# Side-chain swaps in a minibinder against a gamma-glutamylcyclotransferase AIG2-like protein

The target was a gamma-glutamylcyclotransferase AIG2-like domain-containing protein from Alphaproteobacteria.

Target sequence: MIGHSYFFGYGSLVNRASHSFAGAVPAQLTGWRRIWRHTDLRPVAYLTVVPDAHAEIDGLIAPVPDADWPALDAREAAYIRAPAAHQVRHPLPHRPEIAVYTIPDGLHASPSQAHPILLSYLDVVVQGYFREFGTAGVQRFFDTTHGWDASLLDDRNSPRYPRHQSLTDEERELTDRHLDRLGVSLLTSDR

Starting binder: SLEELFEEMAEDPEKRPILLELIKAMMEYFKDNYGKMSEEERKALRKIINMALRIYFRYIPGGQ

In silico complex, binder last:
Amino acid sequence: MIGHSYFFGYGSLVNRASHSFAGAVPAQLTGWRRIWRHTDLRPVAYLTVVPDAHAEIDGLIAPVPDADWPALDAREAAYIRAPAAHQVRHPLPHRPEIAVYTIPDGLHASPSQAHPILLSYLDVVVQGYFREFGTAGVQRFFDTTHGWDASLLDDRNSPRYPRHQSLTDEERELTDRHLDRLGVSLLTSDR
Amino acid sequence: SLEELFEEMAEDPEKRPILLELIKAMMEYFKDNYGKMSEEERKALRKIINMALRIYFRYIPGGQ
Repeated sequence: MIGHSYFFGYGSLVNRASHSFAGAVPAQLTGWRRIWRHTDLRPVAYLTVVPDAHAEIDGLIAPVPDADWPALDAREAAYIRAPAAHQVRHPLPHRPEIAVYTIPDGLHASPSQAHPILLSYLDVVVQGYFREFGTAGVQRFFDTTHGWDASLLDDRNSPRYPRHQSLTDEERELTDRHLDRLGVSLLTSDR
Repeated sequence: SLEELFEEMAEDPEKRPILLELIKAMMEYFKDNYGKMSEEERKALRKIINMALRIYFRYIPGGQ
């Protein structure tokens, strides 16, 4: 698929099973850091990117279907587009326009205990990184993401994330190992 | 009121995309002018943006 307009995904887009965007290819984004934040909109953490001159993160780029930026903007209603073409390394033979979706500075804050990371969402993201970039890529995902001082809600038995995925034992164990290594705080289902 | 206007726009499928464009414009303005705004202005605009987004999400579930 050849297009002039692409977007860079660093969360659920990386998991091809979670969406119907065609033509996604691996890419790297410089100058932006993946981070967990919250907004006043919902009682969960959001994954976003913030400017960071020394950061580089893995992700995918995909064509914007029919170059319909309004439709994509509607899907990403809590985010805005930032132009990023000069910051993306990718394997395409041409140089498309590329945008990244970010929550505007000043509209997010560090997650509180009332704004946990949903494990069902994190599982989807990590499964994507595992399938696209292997175990080394999962290591890089965790190491290049900030905000692990957020609380985590273990909702695996009753997933709240609408596009949740079935995990293999290996995929579940891989996520759990990294959460344990980073000392991420788990919320109990009783609270 | 502004809330009633947003509700009217979000409820109507033909006006709903216009509400989204307005939300994006407000968010872009907030991003571009954050450092130039007073704390009072930031608080006021943040409240309006969040209100519009909450109303919009009531009719269209969020993406990420």

Every structure and binding effect described here was computed, and none was measured.

## F30L

Phe30, in the binder's second helix, lay against Gly106 and Leu107 in a target loop. With leucine there, the mutant scored below the baseline, which at this point was the starting design. It could not be placed on the target with confidence. Leucine is hydrophobic too, but it may have lacked the broad, flat face needed to cover a glycine and its neighbour.

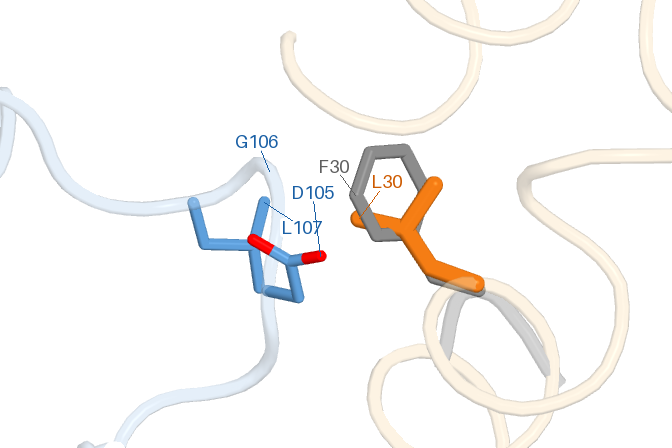
F30L laid onto the earlier design's pose near target Asp105, Gly106 and Leu107, with the old side chain in gray, the new one in orange and target residues in blue. Here and below, any dashes link polar atoms that lie close in one sampled model; the description keeps to bonds found in a majority of the models.

## K31Q

Binder Lys31, next along the same helix, rested on target Ile80. Swapping it for glutamine left the modelled interaction about the same, and the baseline stayed. Gln31 kept the Ile80 contact, reached target Pro104 and hydrogen-bonded to the backbone of Asp105. An exposed hydrogen bond often just replaces one with water, which may be why it added nothing evident.

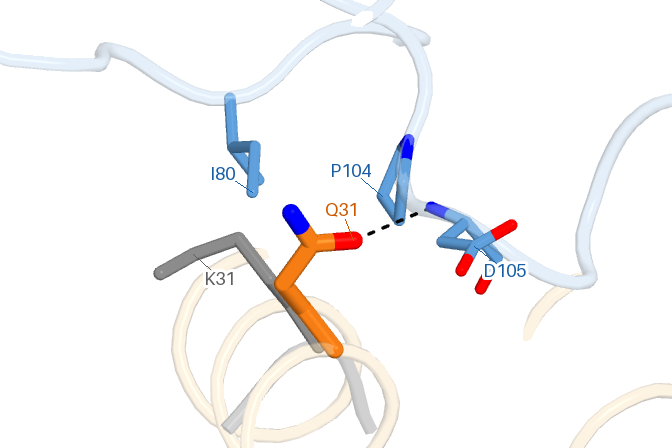
K31Q beside target Ile80, Pro104 and Asp105.

## F30R

This swap put arginine in place of the binder ring that covered target Gly106 and Leu107. The predicted effect was negative, and no reliable binding position emerged. Since leucine had also fallen short, the added charge was probably not the whole story, and losing the aromatic ring was the likelier common cause.

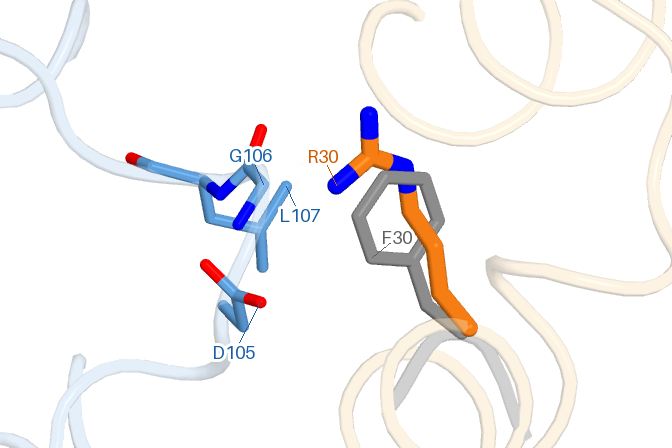
F30R laid onto the earlier design's pose, with target Asp105, Gly106 and Leu107.

## G63A

Gly63, in the binder's C-terminal tail, made a backbone-to-backbone hydrogen bond with target Arg75. The alanine mutant scored level with the baseline and was not kept. That bond disappeared, and Ala63 only grazed target Arg42, so the bond was probably contributing little.

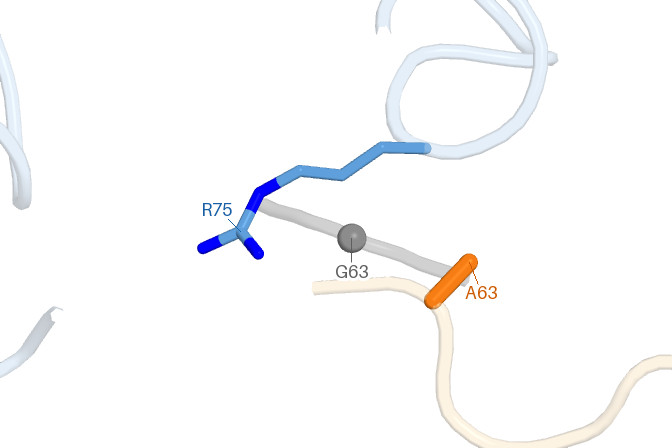
G63A next to target Arg75.

## I60Y

Ile60 sat in the loop after the binder's third helix and had no consistent contact with the target. With tyrosine, the modelled interaction got stronger, and this mutant became the baseline. Tyr60 settled against Ala74 in a target helix. Alanine's small side chain leaves room for a ring to lie close, and tyrosine apparently had the reach that isoleucine lacked.

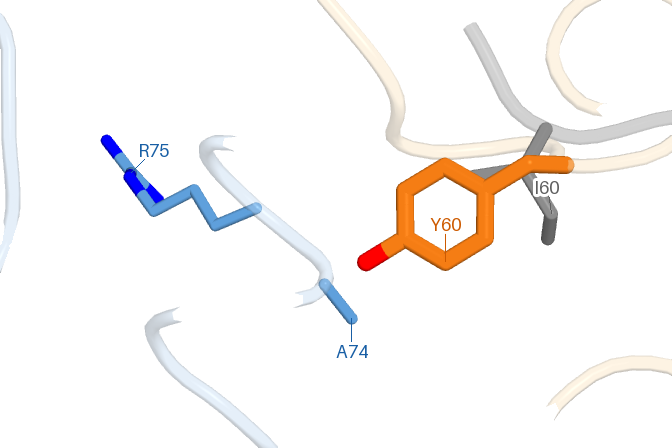
I60Y with target Ala74 and Arg75.

## R54V

In the new baseline, Arg54 of the binder's third helix only brushed target Asp40 and Leu41. Valine had an essentially neutral predicted effect and was not carried forward.

Val54 still skimmed Leu41 while its neighbours rearranged. Binder Phe57 gained target Leu41 but lost Ala78, binder Leu53 lost Leu41, and binder Tyr60 picked up target Arg75. Arginine's charge did not seem to matter much here, despite the aspartate nearby.

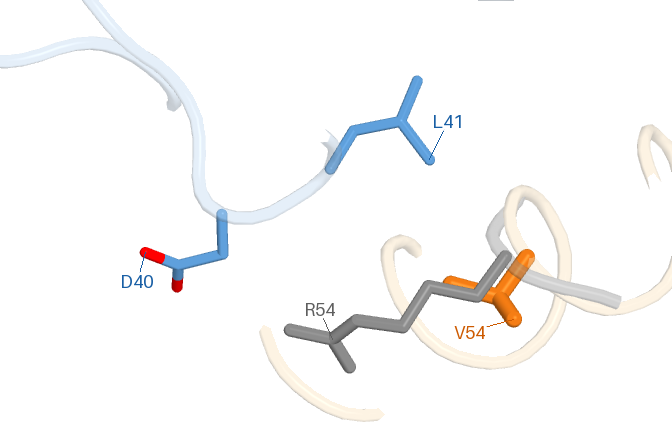
R54V near target Asp40 and Leu41.

## L53V

Binder Leu53, also in the third helix, nestled among target Leu41, Ala77 and Ala78. Shortening it to valine made the modelled interaction weaker. Val53 reached the same residues, but binder Lys24 lost its packing against target Ala77, and binder Phe57 lost Ala78. The shorter side chain, which is also less comfortable in a helix, probably loosened the fit around it.

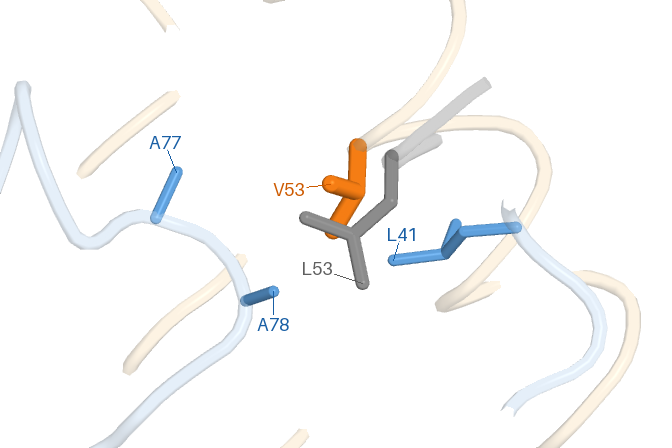
L53V among target Leu41, Ala77 and Ala78.

## R46Y

Arg46, earlier in the binder's third helix, hydrogen-bonded to the backbone of target Gly106 and leaned on Leu107. The tyrosine mutant scored far below the baseline, with no trustworthy placement on the target. Arginine can lay its flexible stem along a leucine while offering its tip to a backbone carbonyl, and a rigid ring probably could not fit the same way.

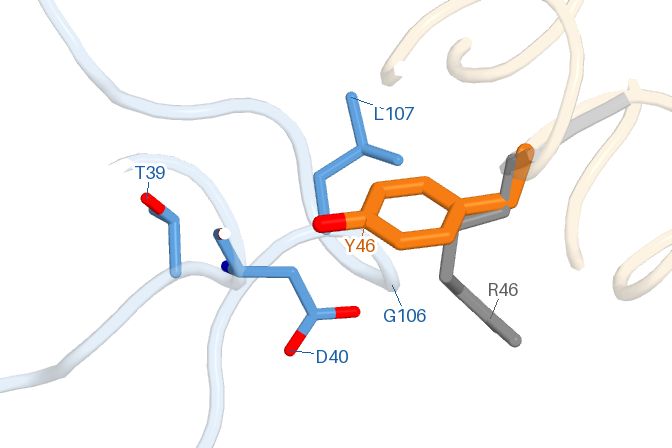
R46Y laid onto the earlier design's pose, with target Thr39, Asp40, Gly106 and Leu107.

## I23P

Ile23, within the binder's second helix, made only glancing contact with target Ala77. The predicted effect of proline was strongly negative, and the complex could no longer be modelled with confidence. So slight a contact hardly explains that. Proline lacks the backbone NH that a helix needs, so it likely distorted the segment carrying binder Lys24 and Met27.

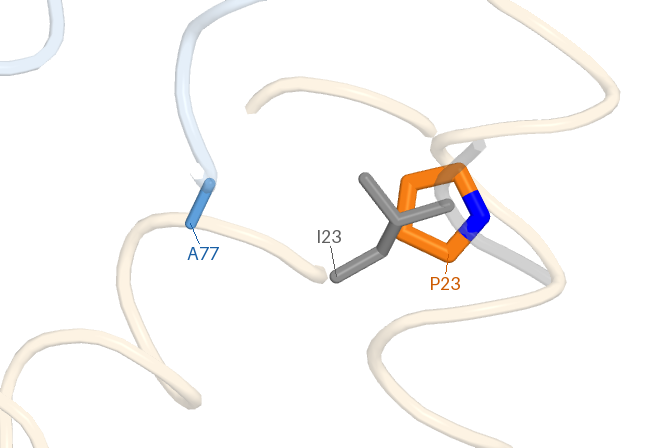
I23P beside target Ala77.

## Q64P

Gln64, the binder's last residue, lightly touched target Arg42, Arg75 and Arg163. Proline here scored far below the baseline, and the binder's position became uncertain. Those faint contacts do not explain such a large drop. Proline may have restricted the tail's shape, but that is a guess.

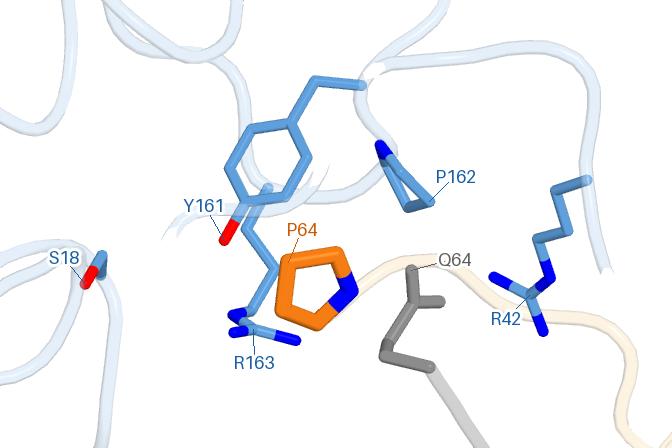
Q64P laid onto the earlier design's pose, with target Ser18, Arg42, Tyr161, Pro162 and Arg163.

## Y60W

Binder Tyr60, which rested on target Ala74, was enlarged to tryptophan. The modelled interaction got weaker, so tyrosine stayed. Trp60 merely skimmed target Ala74 and Arg75. Taken with the original isoleucine, this suggested that a single ring suited the spot, while a fused pair was too bulky to sit close.

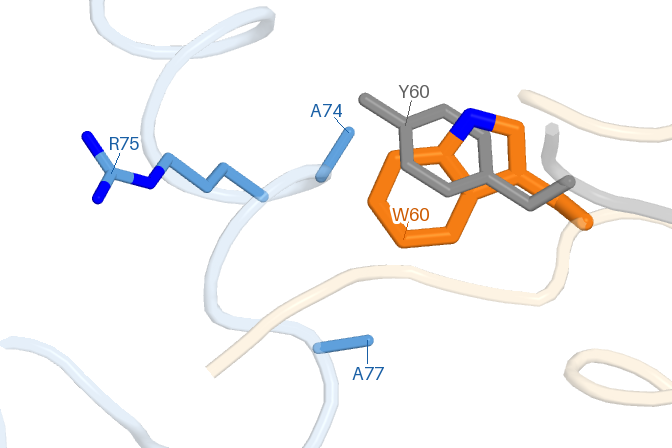
Y60W with target Ala74, Arg75 and Ala77.

## E28D

Glu28, in the binder's second helix, was in marginal contact with target Ile80 and Arg81. Aspartate had a negative predicted effect. Asp28 no longer reached Arg81 and still only grazed Ile80. With the charge unchanged, the likely costs were shorter reach and aspartate's poorer tendency to form helices.

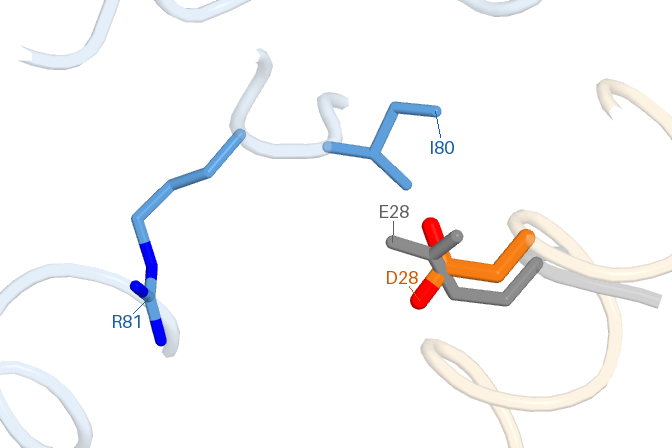
E28D near target Ile80 and Arg81.

## R54W

Binder Arg54, loosely touching target Asp40 and Leu41, was this time swapped for tryptophan. The mutant came in below the baseline. Trp54 did sit more firmly against Leu41, so the contacts alone do not account for the result. Valine had been tolerated, which points to the ring's bulk more than to the lost charge.

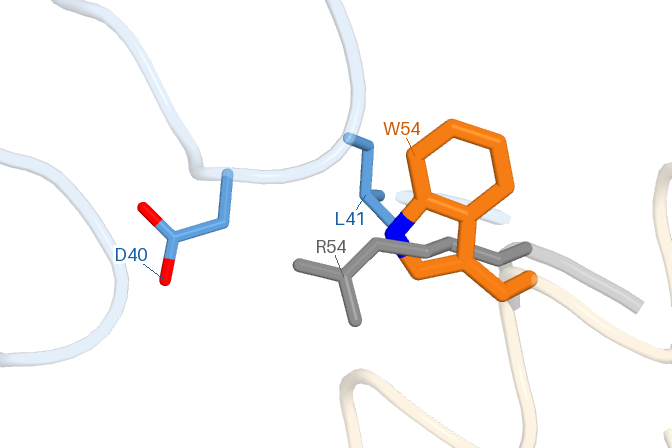
R54W beside target Asp40 and Leu41.

## N50F

Asn50, in the binder's third helix, had only slight contact with target Asp40 and Leu41 in the baseline. Phenylalanine had a positive predicted effect and joined Tyr60 in the new baseline.

Phe50 lay against target Thr39, Asp40, Leu41 and Leu107, spanning two loops. Binder Arg54 and Phe57 also closed in on Leu41, although binder Leu53 lost that contact and Phe57 lost target Ala78. The ring probably filled a partly hydrophobic gap that asparagine had been too small and polar to use.

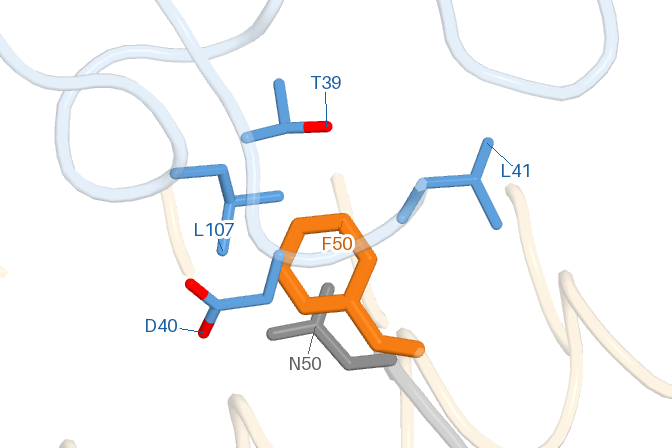
N50F among target Thr39, Asp40, Leu41 and Leu107.

## Y34R

Tyr34, late in the binder's second helix, rested against target Gly106. With arginine, the modelled interaction grew stronger, and the swap was carried forward. Arg34 kept Gly106 and also lay along target Asp105, forming a salt bridge with it. At the tail, binder Gln64 gained a contact with target Pro162. The charge pair was the most plausible source of the gain, since tyrosine had left that aspartate unused.

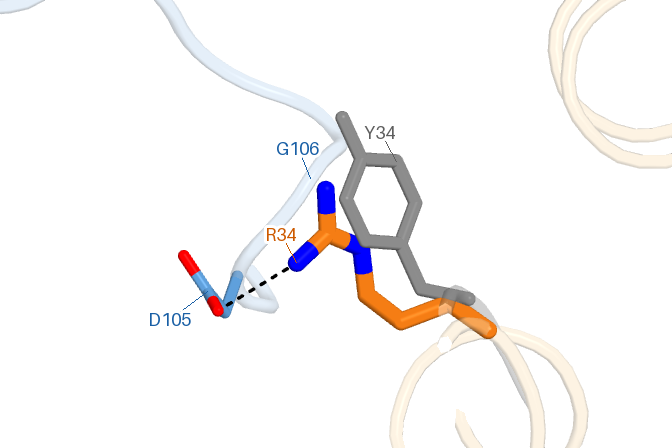
Y34R with target Asp105 and Gly106.

## E28L, K31Q and Y56F

This mutant carried three swaps. In the binder's second helix, Glu28 grazed target Ile80 and Arg81, and Lys31 rested on Ile80. In its third helix, Tyr56 lay against target Ala77. The combination scored above the baseline and replaced it.

Leu28 now sat against Ile80, while Gln31 contacted target Pro104 and Asp105 and hydrogen-bonded to the Asp105 backbone. Phe56 covered target Ala74 as well as Ala77, and binder Leu20 gained target Asp73. Leucine against isoleucine and a nonpolar ring over alanines both made chemical sense, but no single swap could be credited. K31Q had been neutral alone on an earlier baseline, and the other two were never tested separately.

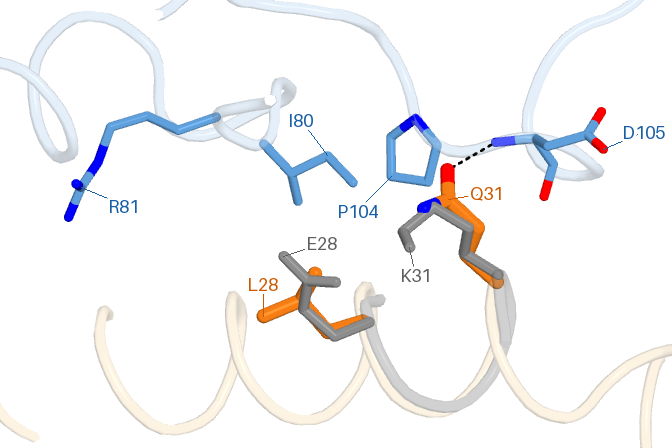
K31Q and E28L with target Ile80, Arg81, Pro104 and Asp105.

## K24D

Lys24, in the binder's second helix, hydrogen-bonded to the backbone of target Asp73, Glu76, Ala77 and Tyr79, and also lay against Asp73 and Ala77. Aspartate made the modelled interaction far weaker. Asp24 held no lasting contact, and the binder sat differently on the target. Lysine's positive tip had probably capped the backbone carbonyls at the end of the target helix, which a short, negative side chain would repel.

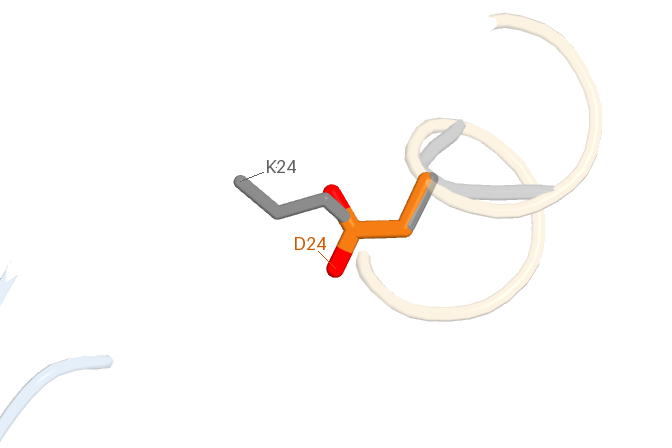
K24D with the old binder laid onto the new pose, where no target residue is close enough to be drawn.

## The final design

The best design carried E28L, K31Q, Y34R, N50F, Y56F and I60Y. It scored far above the start, and its interface was predicted with confidence.

Final binder: SLEELFEEMAEDPEKRPILLELIKAMMLYFQDNRGKMSEEERKALRKIIFMALRIFFRYYPGGQ

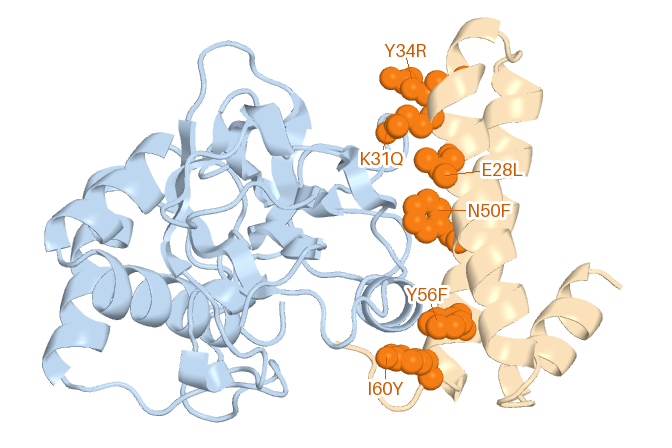
The whole final complex, with the target in pale blue, the binder in pale orange and the side chains that differ from the start as orange spheres.

## What this target wants from a binder

The predictions favored Lys24 on the binder as a polar anchor for the target backbone between Asp73 and Tyr79. Around it they favored nonpolar cover for target Ala74, Ala77 and Ala78, supplied by binder Leu20, Met27, Leu53, Phe56, Phe57 and Tyr60. Of these, position 53 did better with leucine than valine, and position 60 with tyrosine than isoleucine or tryptophan.

Along the target loop from Pro104 to Leu107, the models preferred an aromatic ring at binder position 30, arginine at 46, and arginine at 34 to pair with target Asp105. They also favored phenylalanine at 50, bridging target Leu41 and Leu107. Binder Leu28, Gln31 and Phe56 were supported only as a group.

The predictions argued against aspartate at binder positions 24 and 28, proline at 23 and 64, tyrosine at 46 and tryptophan at 54. Valine at 54 and alanine at 63 were tolerated but brought no predicted gain.